Fitting a minibinder to a 2OG-Fe(II) oxygenase

The site on this 2OG-Fe(II) oxygenase from Pseudomonadota mixes two kinds of chemistry. A tryptophan and several aliphatic side chains offer greasy surface, but they lie among charged and polar groups. A binder has to cover the first without stripping water from the second and leaving them unpartnered.

Target sequence: MPELNFILPNWFEKINDAQLDGLVNDGFIVLDDCFDVNFLQALQKESGLIDYQAANLTQGERITSIRGDSTRWIDEHCPMGMQYLQAINELAQFFNQTLYTGIRRSEAHYARYPAGFGYQWHSDNPQGRDERVLSAVFYLNEGWGAHDGGEIVVIDQHDRQQQLQPQGNRLVIFNSNLVHQVAITHRERFSIATWMRKDGLIGQ

Starting binder, 79 residues: HDDFDAAQQFTLRQVIQLLIAMQELLLALEDSDDDGDDIDDLDDALDEFVDAINRFYDDEAGRNRLAQRLRALIRQLQQ

Structure prediction before any mutation:
Amino acid sequence: MPELNFILPNWFEKINDAQLDGLVNDGFIVLDDCFDVNFLQALQKESGLIDYQAANLTQGERITSIRGDSTRWIDEHCPMGMQYLQAINELAQFFNQTLYTGIRRSEAHYARYPAGFGYQWHSDNPQGRDERVLSAVFYLNEGWGAHDGGEIVVIDQHDRQQQLQPQGNRLVIFNSNLVHQVAITHRERFSIATWMRKDGLIGQ
Amino acid sequence: HDDFDAAQQFTLRQVIQLLIAMQELLLALEDSDDDGDDIDDLDDALDEFVDAINRFYDDEAGRNRLAQRLRALIRQLQQ
Repeated sequence: MPELNFILPNWFEKINDAQLDGLVNDGFIVLDDCFDVNFLQALQKESGLIDYQAANLTQGERITSIRGDSTRWIDEHCPMGMQYLQAINELAQFFNQTLYTGIRRSEAHYARYPAGFGYQWHSDNPQGRDERVLSAVFYLNEGWGAHDGGEIVVIDQHDRQQQLQPQGNRLVIFNSNLVHQVAITHRERFSIATWMRKDGLIGQ
Repeated sequence: HDDFDAAQQFTLRQVIQLLIAMQELLLALEDSDDDGDDIDDLDDALDEFVDAINRFYDDEAGRNRLAQRLRALIRQLQQ
């Protein structure tokens, strides 16, 4: 079977000291043109071919405006997603070396939002949990305009509202404790949600 | 000062934490319900939550009043 092995970023070249300072001081950074275009296209193609499951909480269907995405956890049946996770594991090692984050494992899922849906304000570490150190969202959309909605909205560590369009090949990395939301999207929106974690055993 | 003291200022983070707390409480109320129904209390809370989300985007003064109402409602629902 043909294997497609893409050139993944060298994170020491991609992330400079000012961006590391931004992650520490503001709680988030943005990397545009993150991956090689051929790899982006491979992820986009895979995102259109996989089966998604509704991410609704079972008891939460009466509050359907809280979370509107469908998801597919990345595993060995998502070969392009597995290469994405390889790049994320290298990113986690980079952060362990530069920020002493203690990250032990990473996980990710594809996410799809239909038009008319979003994800209300939340933290990735609810109720004082701290297993997630860093969150990242990688965007797969093309031709995103200002009127399309779907921005990630983050409250940074200075209590400022920061809005970012889900432009293709953008990776947004943030402290998992930051509250954030996905504004209502006006067109179909694809992404990969990612967590770099300090807990658990291998295979958890 | 009165019960809705205009001098009380909430940071953006504080208002959002109240919204998140309300969401978690509403989800917990649905989860603990045998037939899924805390009746009128859950419906009232859902209406208030939707109103809170809409008013969050209006202006800062509205957000401060909303934060006070959310805090009171959360206390009431927690008994």

Every structure and outcome here is computed rather than measured, reflecting a model's assessment of the interface.

At the start, the binder's first helix lays L12, I16 and I20 across a target patch that includes W121, I155 and V179. The backbones of binder L12 and R13 hydrogen-bond to target D159, and binder Q23 to the backbone of target W121. The second helix runs past target I63, Q120 and W121. Edits are always to the binder, and each trial is compared with the parent, the best design up to that point.

Trial 1 changes T to S at position 11. Predicted affinity rises, and this design becomes the parent. Both side chains only graze target D159 from a loop, and serine keeps the hydroxyl while shedding a methyl group. Elsewhere, binder E30 loses its contact with target Q59. Neither observation explains the gain.

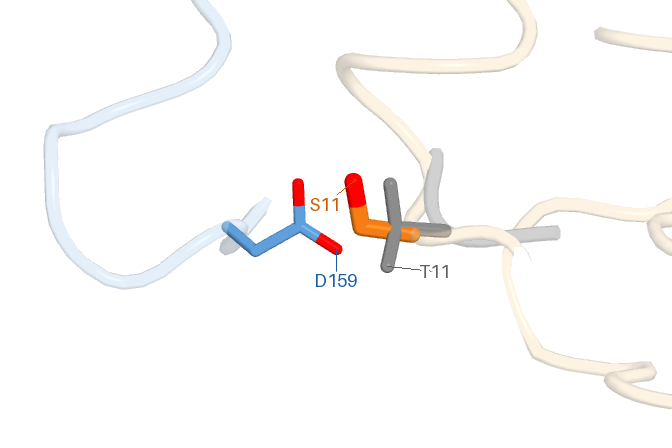
T to S at position 11 beside target D159, with the old side chain in gray, the new one in orange and the target in blue. Only one of the repeated predictions is pictured each time, with dashes for its possible hydrogen bonds; the discussion ignores those that don't recur across predictions.

Trial 2 combines L to R at position 12, E to R at 30 and V to L at 50. Predicted affinity falls. In the parent, L12 rests against target I155, V50 meets target Q120, and E30 skims target E61. The variant cannot be placed reliably, so its contacts are unknown. A charge beside I155 or crowding at Q120 could be responsible.

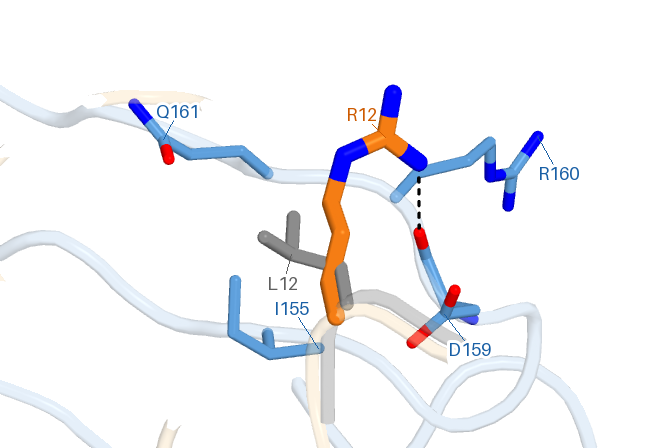
L to R at position 12, with target I155, D159, R160 and Q161.

Trial 3 makes R to H at position 13 and I to L at 20. The pair underperforms in silico and yields no dependable pose. Histidine may be too short to copy R13's hydrogen bond to the backbone of target D156. Leucine is as greasy as isoleucine but branches differently, which could spoil the fit against target W121, H122 and V179.

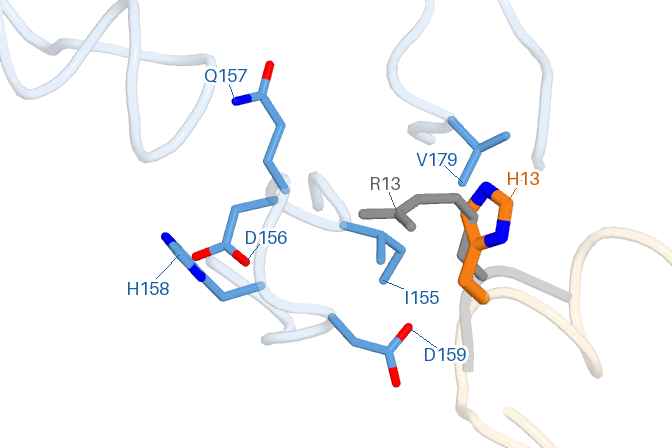
R to H at position 13, with target I155 through D159 and V179.

Trial 4 introduces R to K at position 13 and E to K at 24. Predicted affinity is lower, and the binding geometry is uncertain. Lysine preserves the charge at 13 but lacks arginine's flat, hydrogen-bonding guanidinium group. The other edit reverses a charge at the rim, near target P126 and Q127. Their effects cannot be separated.

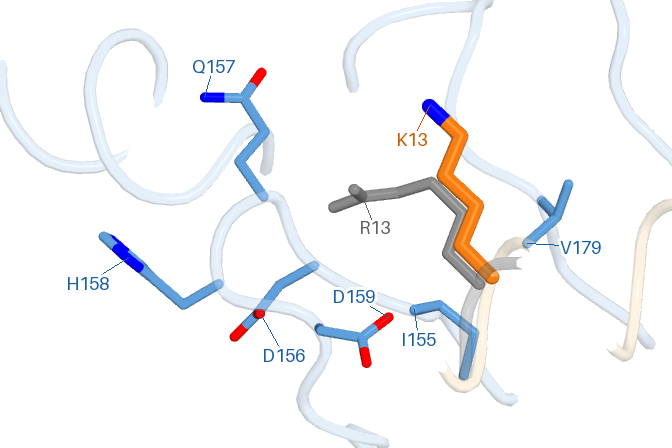
R to K at position 13, with target I155 through D159 and V179.

Trial 5 brings together S to A at position 11, I to Q at 16 and V to L at 50. Predicted affinity falls sharply, with no trustworthy pose. Binder I16 sits among target W121, I155 and V179, where burying a polar amide would probably be costly. However, S11 also loses its hydroxyl, and leucine at 50 now appears in a second losing design.

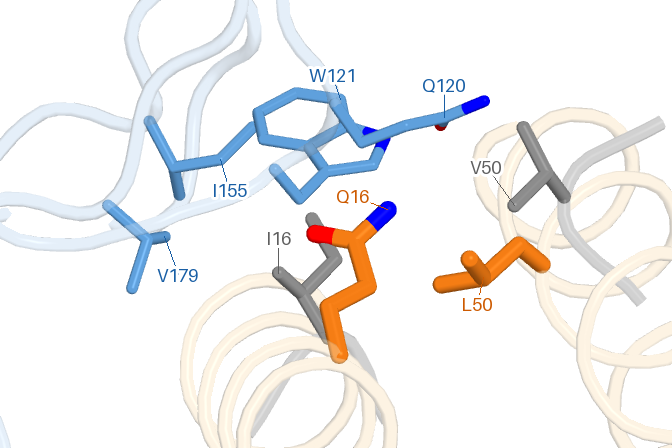
I to Q at position 16 and V to L at 50, laid onto the parent's pose, with target Q120, W121, I155 and V179.

Trial 6 tests L to Y at position 12 and Y to W at 57. Together they are predicted to weaken binding, and the model settles on no clear arrangement. In the parent, L12 leans on target I155 and Y57, in a loop, on target Q161. Enlarging both may overfill the space along these target strands.

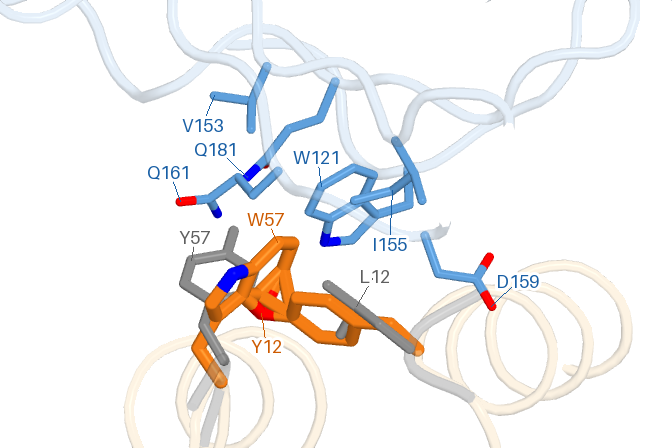
Y to W at position 57 and L to Y at 12, with target W121, V153, I155, D159, Q161 and Q181.

Trial 7 substitutes R to F at position 13 and Y to F at 57. Predicted affinity is much lower, and the pose is unresolved. Phenylalanine removes the positive charge near target D156 and D159, along with the hydroxyl near target Q161. Every design replacing R13 has lost ground so far, though always with a second edit present.

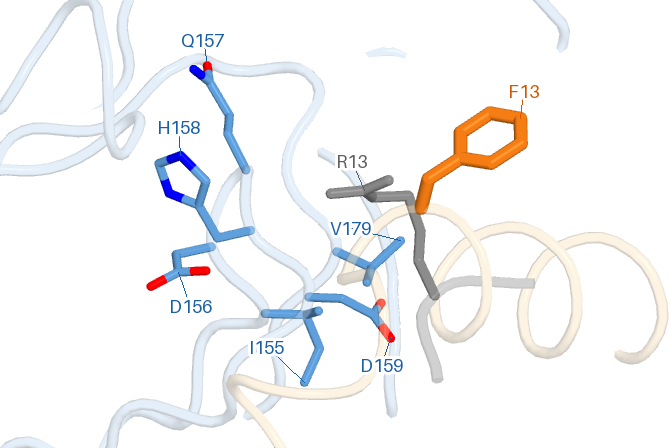
R to F at position 13, laid onto the parent's pose, with target I155 through D159 and V179.

Trial 8 isolates E to R at position 30. Predicted affinity is essentially unchanged, so the parent stays. The glutamate grazed target E61, whereas the arginine lies against target I63. This position evidently tolerates either charge, which points to the edits at 12 or 50 as the likelier cause of the loss in trial 2.

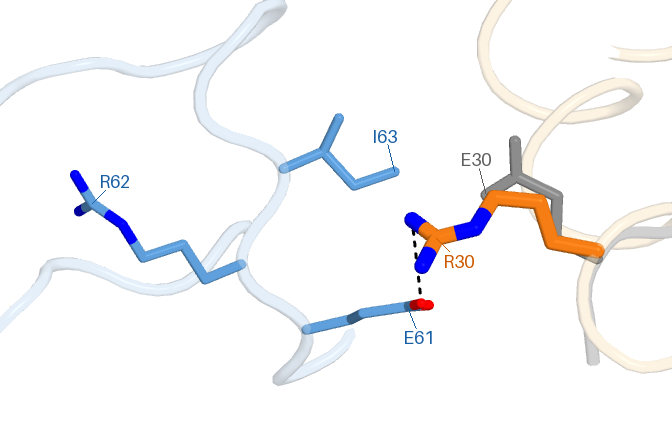
E to R at position 30, with target E61, R62 and I63.

Trial 9 makes E to D at position 24, L to Q at 27 and N to M at 54. The variant underperforms in silico. Binder L27 had nestled against target I66, while Q27 only brushes target I63. D24 stays marginal near target Q127, and M54 lightly meets target Q161, Q163 and Q181. New contacts from binder Q23 to target I66 and binder E30 to target I63 do not compensate. The lost leucine contact or a greasy methionine among amides might account for the result.

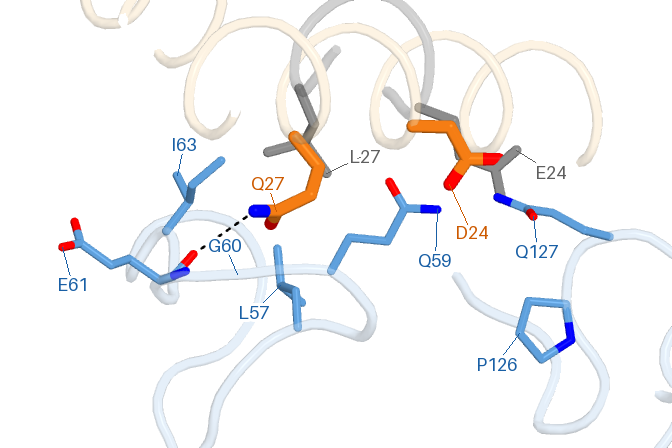
L to Q at position 27 and E to D at 24, with target L57, Q59, G60, E61, I63, P126 and Q127.

Trial 10 pairs S to W at position 11 with Q to I at 23. Predicted affinity drops steeply, leaving no credible pose. Isoleucine cannot make Q23's side-chain hydrogen bond to the backbone of target W121, and tryptophan puts a large ring where a small residue lay beside target D159. Either could be disruptive.

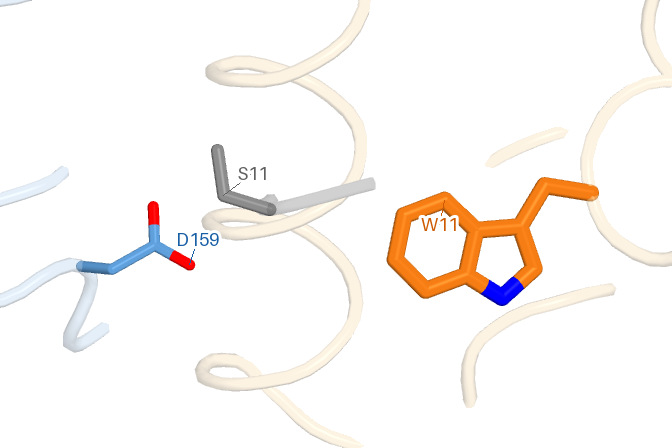
S to W at position 11, laid onto the parent's pose, with target D159.

Trial 11 changes S to Y at position 11 and L to F at 12. This is predicted to weaken binding greatly, and the binder's placement is doubtful. The parent's L12 touches target I155 while its backbone bonds to target D159. Adjacent rings may prevent that close approach, consistent with the other aromatic edits at these positions.

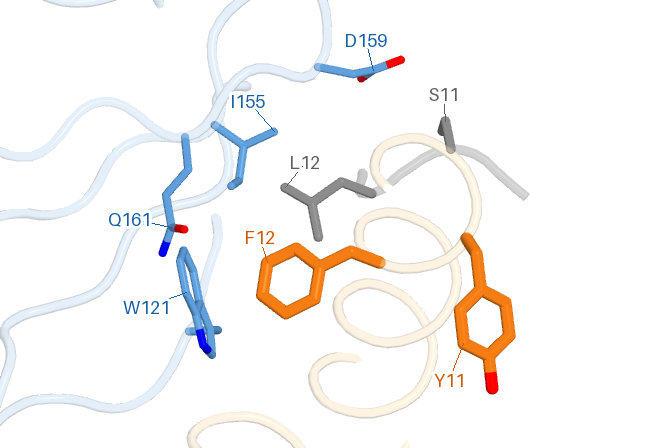
L to F at position 12 and S to Y at 11, with target W121, I155, D159 and Q161.

Trial 12 tries I to Y at position 53 and Y to R at 57. The pair outperforms in silico and becomes the parent. Where I53 hardly reached target W121, Y53 rests against it and hydrogen-bonds to target Q161. Tyrosine seems suited to this boundary, offering a ring to one neighbor and a hydroxyl to the other, although it is not tested alone. R57 keeps the contact with Q161. Binder L12 also closes onto target D159, while binder R13 loses its bond to the backbone of target D156, so that bond appears dispensable.

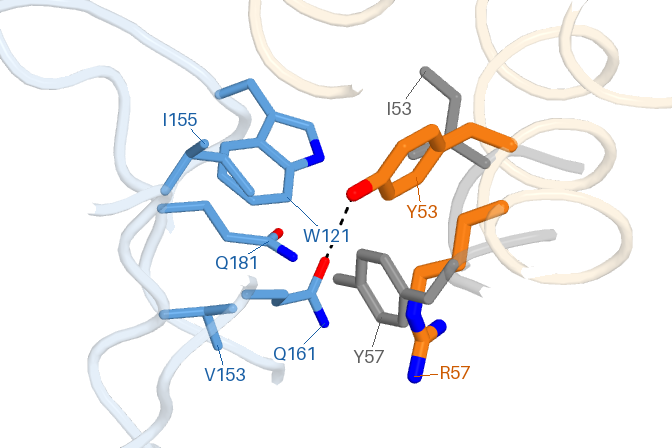
I to Y at position 53 and Y to R at 57, with target W121, V153, I155, Q161 and Q181.

Trial 13 applies I to T at position 16 and L to M at 46. Predicted affinity falls. T16 still meets target W121, I155 and V179, but brings a hydroxyl into greasy surroundings, a plausible penalty. M46 just reaches target Q120, where L46 had no lasting partner. Binder R57 takes over the hydrogen bond to target Q161 from Y53, and binder L12 loses its side-on contact with target D159.

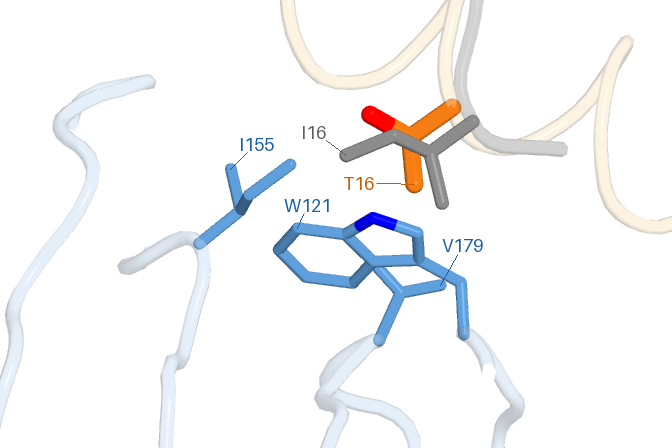
I to T at position 16, with target W121, I155 and V179.

Trial 14 combines L to R at position 12 with E to D at 24. Predicted affinity is higher, and both edits carry forward. R12 keeps leucine's contacts with target I155 and D159, then adds a salt bridge to D159 and a hydrogen bond to its backbone. Arginine's long stem can cover greasy surface while its tip pairs with an acid. D24 withdraws from target P126 and Q127, making R12 the likelier contributor. The loss with R12 in trial 2 may therefore reflect its companion edits or the different parent.

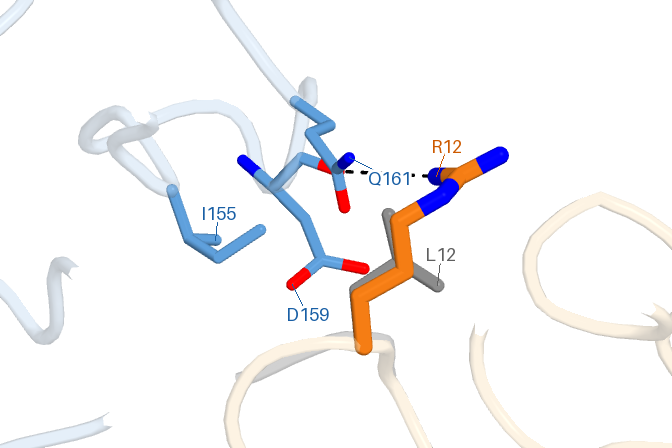
L to R at position 12, with target I155, D159 and Q161.

Trial 15 makes I to V at position 16, L to Q at 27 and E to Q at 60. The set is predicted to strengthen binding and becomes the parent. V16 retains the contacts with target W121, I155 and V179, and has roughly threonine's shape without the hydroxyl. Q27 loosens the contact with target I66, and position 60, on the third helix, stays clear of the target. The contacts offer no obvious reason for the gain, but they suggest that leucine at 27 is not essential.

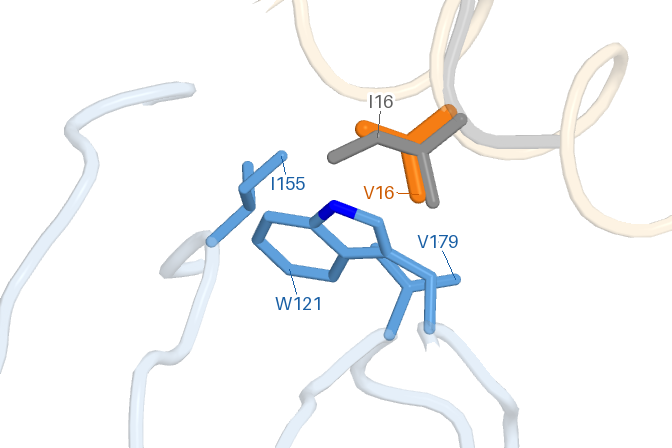
I to V at position 16, with target W121, I155 and V179.

Trial 16 introduces E to N at position 30, D to S at 43 and R to K at 57. Predicted affinity holds about level, and the parent is kept. N30 and K57 preserve the contacts with target I63 and Q161, respectively, while the faint contact at 43 shifts from target I63 to S65. Binder L26 now meets target I63, and binder Q27 hydrogen-bonds to the backbone of target E61, with no net benefit.

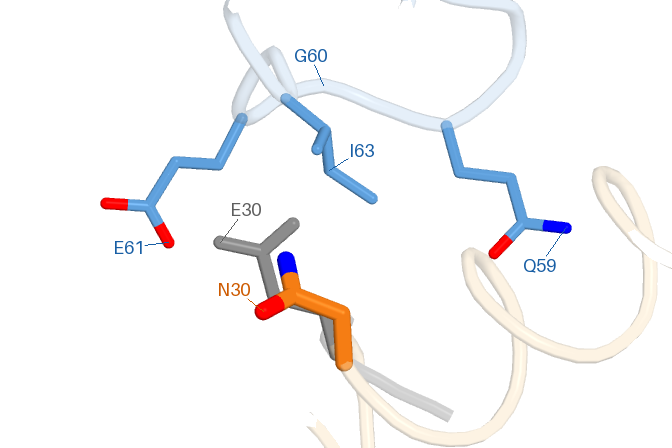
E to N at position 30, with target Q59, G60, E61 and I63.

Trial 17 tests I to V at position 39, D to A at 43 and R to Q at 57. The variant performs about like the parent in silico and is not adopted. V39, previously out of contact, and A43, previously near target I63, both graze target R62. Q57 loosens the contact with target Q161. Binder D40 gains a salt bridge to target R62 while binder R12 loses its bridge to target D159, changes that may offset each other.

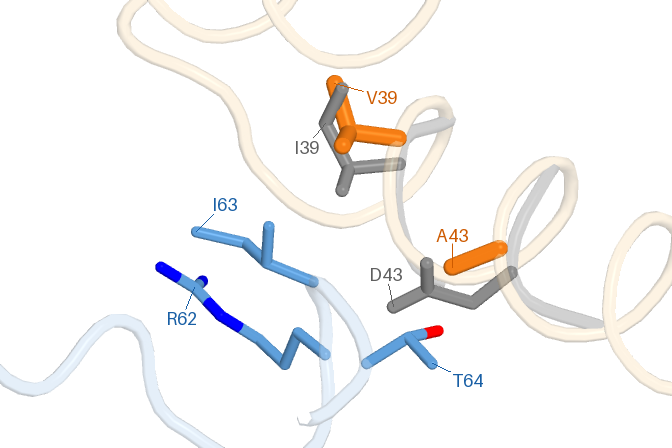
D to A at position 43 and I to V at 39, with target R62, I63 and T64.

The best design comes from trial 15. It carries S11, R12, V16, D24, Q27, Y53, R57 and Q60, with a confidently modelled interface and a predicted affinity far above that of the start.

Final sequence: HDDFDAAQQFSRRQVVQLLIAMQDLLQALEDSDDDGDDIDDLDDALDEFVDAYNRFRDDQAGRNRLAQRLRALIRQLQQ

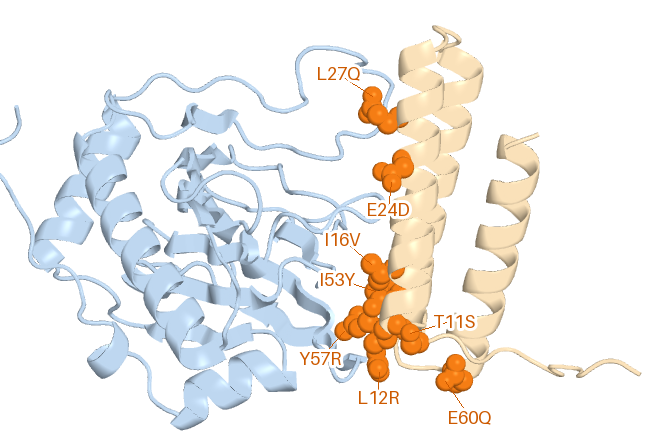
The final complex, with the target in pale blue, the binder in pale orange and the side chains that differ from the start as orange spheres.

The predictions favor a greasy center with polar anchors around it. Binder positions 16 and 20 cover target W121, I155, V179 and H122, and suit branched aliphatic side chains: valine or isoleucine at 16, isoleucine at 20. Near target D159, the favored arrangement is a small serine at 11 followed by arginines at 12 and 13, whose backbones both bond to that acid. Glutamine at 23 holds the backbone of target W121, and tyrosine at 53 spans target W121 and Q161. Positions 30, 43 and 57 accept a range of side chains.

The predictions disfavor designs with aromatic rings at 11 through 13, polar side chains at 16, replacements for R13, I20 or Q23, or leucine at 50. These cautions all come from combined edits, so each is provisional, as the differing results with R12, D24 and Q27 show.